Engineer: The target is a LuxR family two-component transcriptional regulator from Treponema.

Target sequence: MQGVKILCVEDNLSLLENIQNMFKPYCTFFAACNGKDALEKIKEEIPDLIISDMVMPVMDGKAFFEICRRDEKLKTIPFLFLTGVQDSKLRRVSIKEGAVDYIFKPFSQTELLLKVYSILSLKVNVKKDFARTITDFINKTAEISSGSKLNSDLPFASAADSKENRICAYKKFGLSSREIEIAELLLKNQTNKQIAKELFIATSTVATHIQHIYEKFGVKSRSEWIQSVMSL

Starting binder sequence: DREEKERMMSEFLSNQDVKLKQLDEIYAEFEEMEESGEFDEEEREEFIEEFERILKRMFKEFIEFLEFEDEEQ

Computed backbone of the complex, before any changes:
């Protein structure tokens, strides 16, 4: 038997390479750039876990998932979806049949590792308490691993495409040029004081701009705002 | 051998529990320092690096355990 096999389906090569570097020391890692390419790779070797982006050219993650779920040999393979939508309400009420889970972009190495650990722990015939303990620990440590504390290091986000999409969305929400600059610094987990220093403006001015950003997004906190932005 | 498999499972779970407790302790200290506002960025990064180092060891041991179970089937 070969070791644990992970197939990652992601069209962003920088993100794919970062994920590969993270897991290659531990697992056999296979890469595909879309759902059609992934199906070809699976013919050669059936993976133990599939990490797949939701949005991809040619064949997106949902179409790929549905094809796998119709195949008797593939329907039990757990999926971890990479998505730009953060909806903790949906995750809590979703039934995870076939071991489906989601991780929201941007994410840290810690977040991805914990998610993969949790999913793979469900495949072993270990006591249910162990798998539950890992899952509870993930939820407990969300602030350590969440984007607000690690946003300045977003190695597992699509940097180029994600930034362009964010800027376009900021403009659609009506952010001014200065507000856009502040929004990007907020994603880097910078304090109002640090932002003020970098932009050469008063801290109170930064606070006013941040309040306007929140108002335009319809949110009341940095956490809510970050969640709104990551859903883009 | 059933007894060997049960011993290895018990040892694996015990080793994982020790590391989970270490992670809990790091997390508790991290939370305390966050609430006090006494963290600088370098100290925060050190806690995150320690947390990640232990988690990577847990994951490595877990993968090794999964590979051992596959060989015994």

Analyst: All structures and binding effects here are computed, and none has been tested experimentally.

Engineer: The first design has Y27Q and F59Y. In binder helix 1, Y27 touches target K140, T141 and I144 and hydrogen-bonds to K140's backbone. In helix 2, F59 sits among target F23, Y26, C27, L113, V116, Y117 and L120. Is the predicted effect affinity-enhancing, affinity-reducing or neutral?

Analyst: Strongly affinity-reducing in the prediction, with no reliable pose. Burying a hydroxyl in that greasy pocket may be costly, though losing the ring at 27 could contribute.

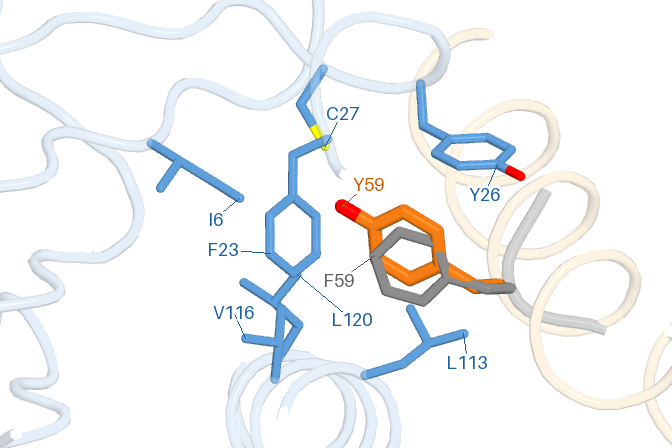
F59Y overlaid on the parent's pose near target F23, Y26 and L113, with the old side chain gray, the new one orange and target residues blue. Dashes in these pictures mark polar contacts in a single prediction; a bond that most other predictions lack is treated as absent in the text.

Engineer: Next come E41Y and M58Y in helix 2. E41 has no lasting target contact, while M58 rests against target Y117. Do they damage the interface?

Analyst: Yes, predicted binding suffers. Binder Y41 makes no lasting contact and Y58 still meets target Y117, but the pose changes. A rigid ring may fit less easily than flexible methionine, though the contacts don't settle it.

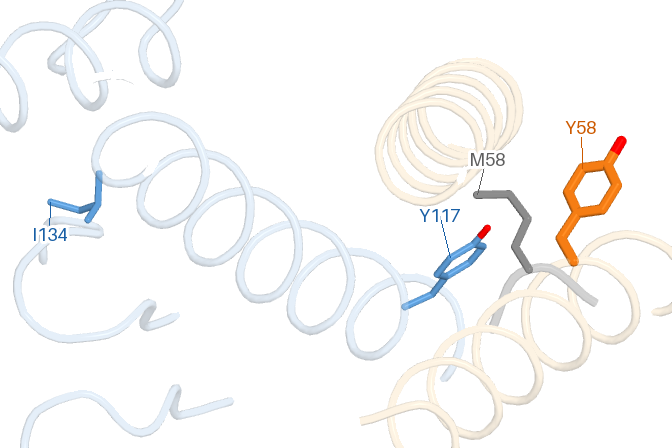
M58Y beside target Y117 and I134.

Engineer: Take Y27F with K56E. Binder Y27 has that backbone hydrogen bond, and K56 grazes target Y26, Q109 and L113. Does this design bind less well than the parent?

Analyst: No, it is predicted to bind about as well. F27 keeps the packing against target K140, T141 and I144, suggesting the hydrogen bond is dispensable. Binder E56 only brushes target Y26 and L113. The starting design remains the parent.

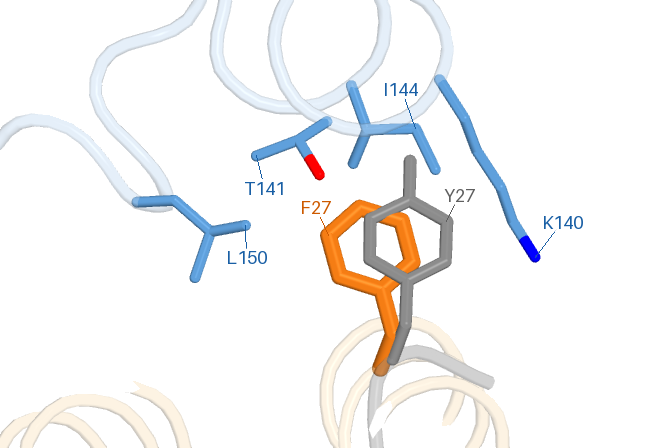
Y27F near target K140, T141 and I144.

Engineer: Now Y27F comes with E52L, replacing a helix 2 glutamate that hydrogen-bonds to target T110. Is predicted binding better, worse or the same?

Analyst: Better, and both edits carry forward. Binder F27 retains its packing, while L52 lies against target Q109. Trading polar groups for nonpolar surface may lower the cost of shedding water, but neither edit appears alone.

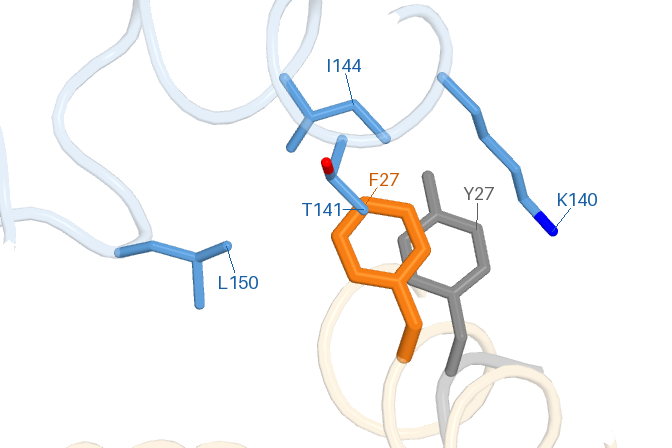
Y27F with target K140, T141, I144 and L150.

Engineer: Binder I48 touches target L150, and I63 contacts target V4, Y26 and C27. How would binding shift with I48V and I63T?

Analyst: It is expected to hardly shift, and the parent stays. Binder V48 meets target D153 instead, and T63 only skims its three neighbors. Snug packing at these positions seems not to be essential.

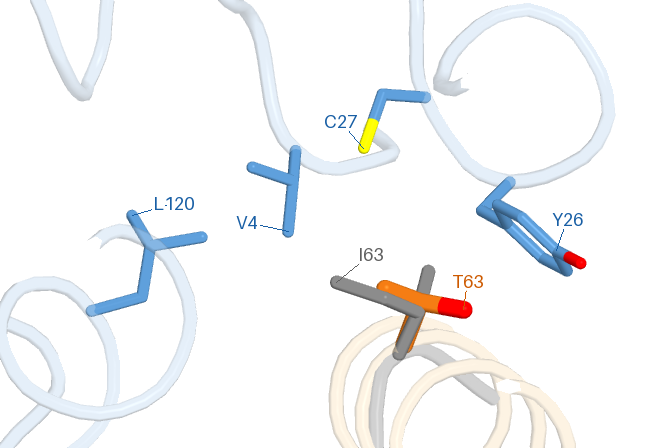
I63T near target V4, Y26 and C27.

Engineer: Late in helix 2, F65 lacks a consistent target contact and L66 touches target V124. How would you classify F65Y with L66I?

Analyst: As affinity-enhancing in the model, making this the new parent. Binder Y65 reaches target V124 and V126, and I66 spans V4 and V124. Binder M9 and F12 also gain target V126, and F51 gains I144, while Q16 loses F130. Broader coverage of these valines plausibly helps, though the edits' shares are unclear.

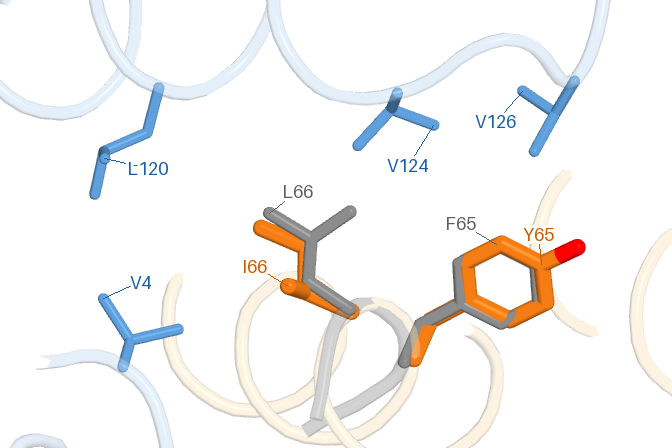
F65Y and L66I near target V4, V124 and V126, with the old binder overlaid on the new pose.

Engineer: Consider R44I and I63D. Binder R44 grazes target E143 and S146, and I63 lies on target V4, Y26 and C27. Is the interface harmed?

Analyst: Yes, predicted binding suffers badly, and no dependable pose emerges. Threonine is tolerated at 63, so a charge against this nonpolar patch is a likelier problem than reduced size. R44I may also contribute.

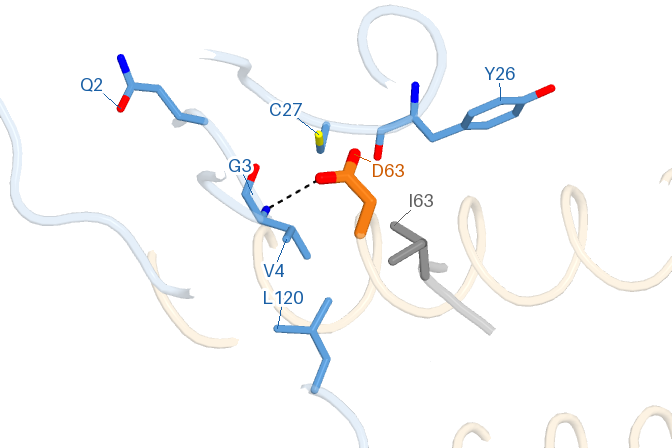
I63D near target V4, Y26, C27 and L120.

Engineer: What about F27H and F59Y? Binder F27 covers target K140, T141 and I144, and F59 fills the pocket around target F23 and L113. Does this bind less well?

Analyst: Yes, far less well by prediction, with no trustworthy pose. F59Y again coincides with a collapse, consistent with a pocket that rejects a hydroxyl. Both designs also make binder position 27 more polar, so the cause remains uncertain.

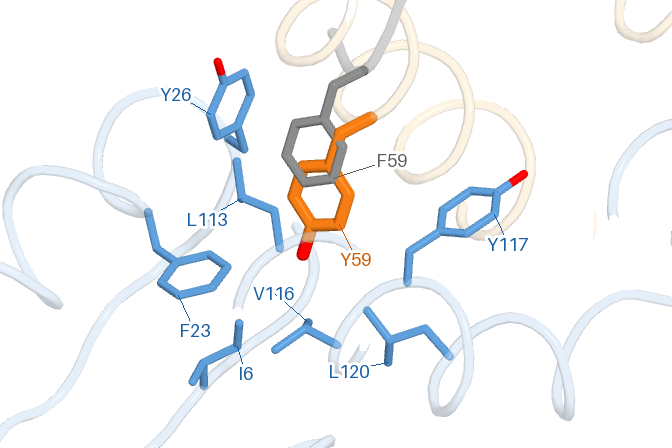
F59Y among target F23, Y26, L113, V116 and L120.

Engineer: Binder F51 contacts target T110, F137, T141 and I144, and F62 contacts target Y117, L120, S121, V124 and F130. Is F51Y with F62H better, worse or the same?

Analyst: Much worse in the prediction, and the binder's placement becomes uncertain. Both edits put polar atoms into largely hydrophobic surroundings, where they may find no hydrogen-bond partners.

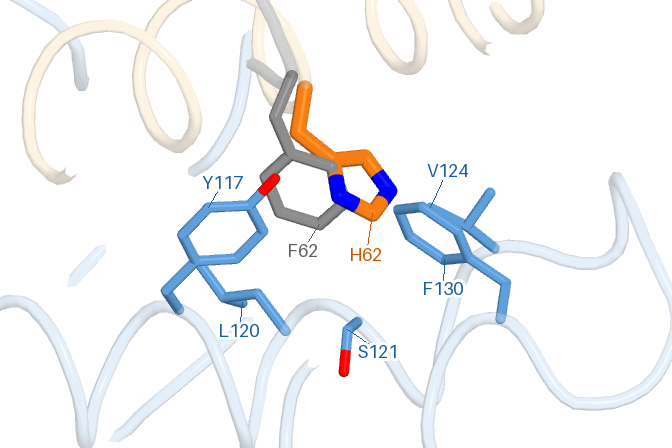
F62H overlaid on the parent's pose near target Y117, L120 and F130.

Engineer: How would binding shift with F62W and I66P? Binder F62 occupies that same site, and I66 rests on target V4 and V124.

Analyst: It is expected to weaken sharply, leaving no credible pose. Tryptophan may crowd the site, and proline, lacking a backbone NH, may disrupt helix 2. Either could suffice.

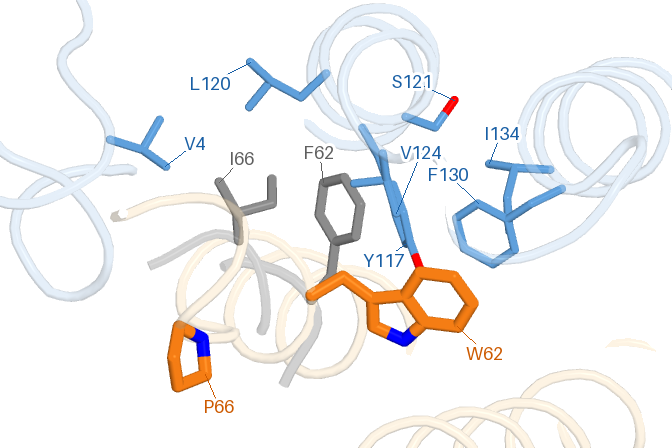
F62W and I66P overlaid on the parent's pose near target V4, L120 and V124.

Engineer: Binder Q16, in helix 1, hydrogen-bonds to target Y117, and L55, in helix 2, contacts target L113, L114 and Y117. How do you classify Q16M with L55D?

Analyst: As strongly affinity-reducing by prediction, without a reliable pose. Aspartate probably buries a charge against the target's leucines, while methionine gives up glutamine's hydrogen-bonding amide.

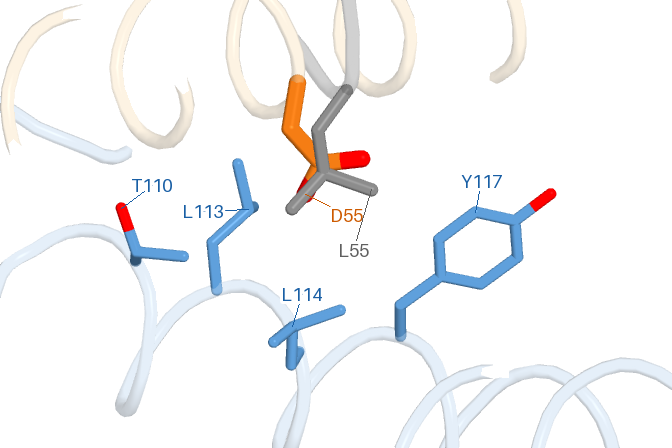
L55D overlaid on the parent's pose near target L113, L114 and Y117.

Engineer: Take F59M and Y65H. Binder F59 fills its hydrophobic pocket, and Y65 covers target V124 and V126. Does the interface suffer?

Analyst: Yes, predicted binding falls steeply, and the model finds no convincing pose. Methionine is nonpolar, so the pocket may need phenylalanine's shape as well as its greasiness. Histidine could also be a poorer match for the valines.

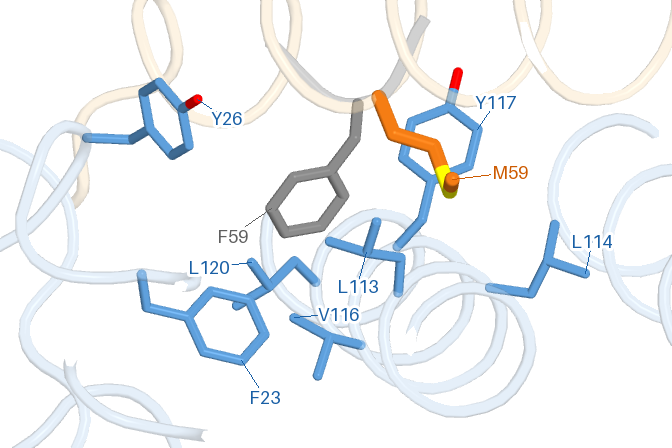
F59M among target F23, Y26, L113 and Y117.

Engineer: Next are F27V and F62L. Binder F27 touches target K140, T141 and I144, and F62 touches target Y117, L120, S121, V124 and F130. Does this design bind less well than the parent?

Analyst: No, it is predicted to bind far better and becomes the parent. Binder V27 touches only target T141, and L62 keeps Y117, L120 and S121. Binder Q16 regains target F130 and I66 gains L120, while F12 loses V126. Smaller nonpolar side chains may let the helices settle more comfortably, though neither edit can claim the gain alone.

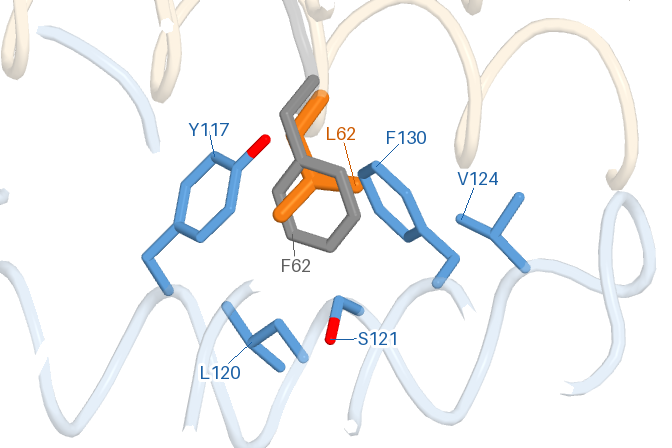
F62L near target Y117, L120 and S121.

Engineer: Binder Q16 hydrogen-bonds to target Y117 and touches F130, while binder V27 meets target T141. Is Q16R with V27F better, worse or the same?

Analyst: Worse, as modeled. Binder R16 keeps target F130 but loses the hydrogen bond, and F27 contacts target K140 and I144 instead of T141. Binder L13 loses target F130, and binder F30 and E34 leave target E143. The missing bond or the restored bulk could be responsible.

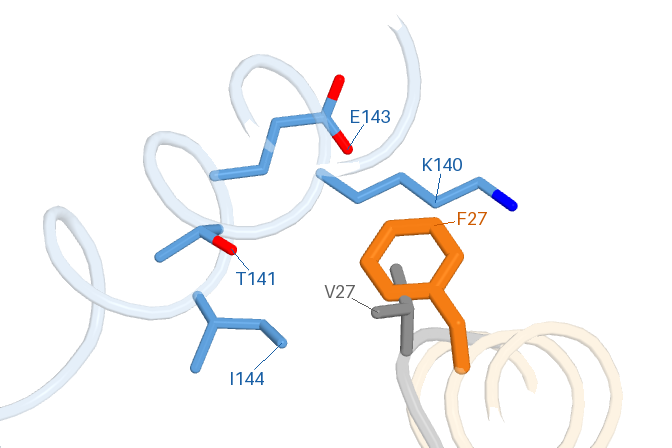
V27F near target K140, T141 and I144.

Engineer: Binder L13 touches target V126, K127 and F130, and I63 touches target V4, Y26 and C27. How would binding shift with L13V and I63V?

Analyst: Predicted binding barely moves, so the parent stays. Binder V13 keeps target V126 and K127, and V63 keeps only V4. New contacts may compensate: binder D17 forms a salt bridge with target K127, F12 meets target V126, and L62 meets target V124.

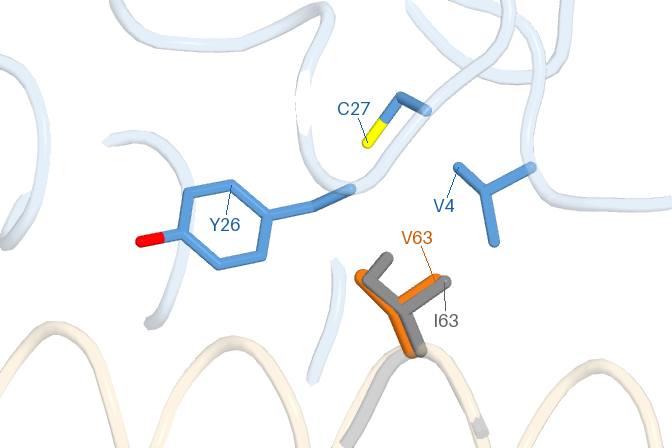
I63V near target V4, Y26 and C27, with the old binder overlaid on the new pose.

Engineer: Which design is best overall?

Analyst: The one carrying Y27V, E52L, F62L, F65Y and L66I. It has a confidently modeled interface and is predicted to bind far better than the start.

Final sequence: DREEKERMMSEFLSNQDVKLKQLDEIVAEFEEMEESGEFDEEEREEFIEEFLRILKRMFKELIEYIEFEDEEQ

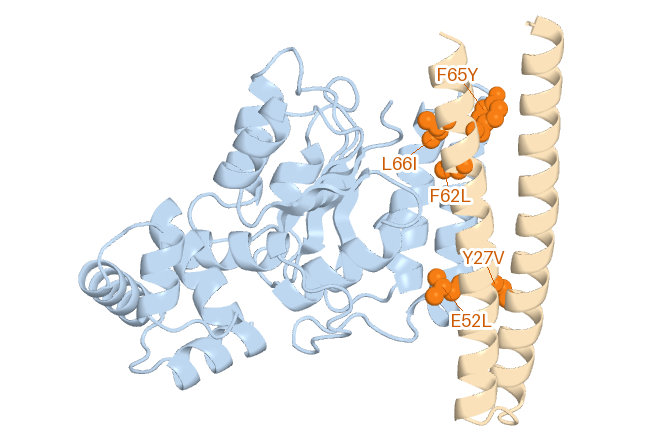
The final complex, with the target pale blue, the binder pale orange and side chains that differ from the start as orange spheres.

Engineer: What does this target want from a binder?

Analyst: The predictions favor a hydrophobic helix 2 face: binder F59 in the pocket around target F23, Y26 and L113, L55 against target L113 and L114, and F51 against target F137. Binder L52, Y65 and I66 extend that face. On helix 1, the best design keeps Q16 bonded to target Y117, L20 and L23 against target F137, and D24 paired with target K140.

Modest nonpolar side chains are favored at binder 27 and 62, here valine and leucine, while 13, 48 and 63 tolerate trimming. The predictions argue against aspartate at 55 or 63, added polarity at 51 or 62, bulky rings at 58 or 62, proline at 66, and replacing F59 or Q16. Because edits come in pairs, each single-position preference remains an inference.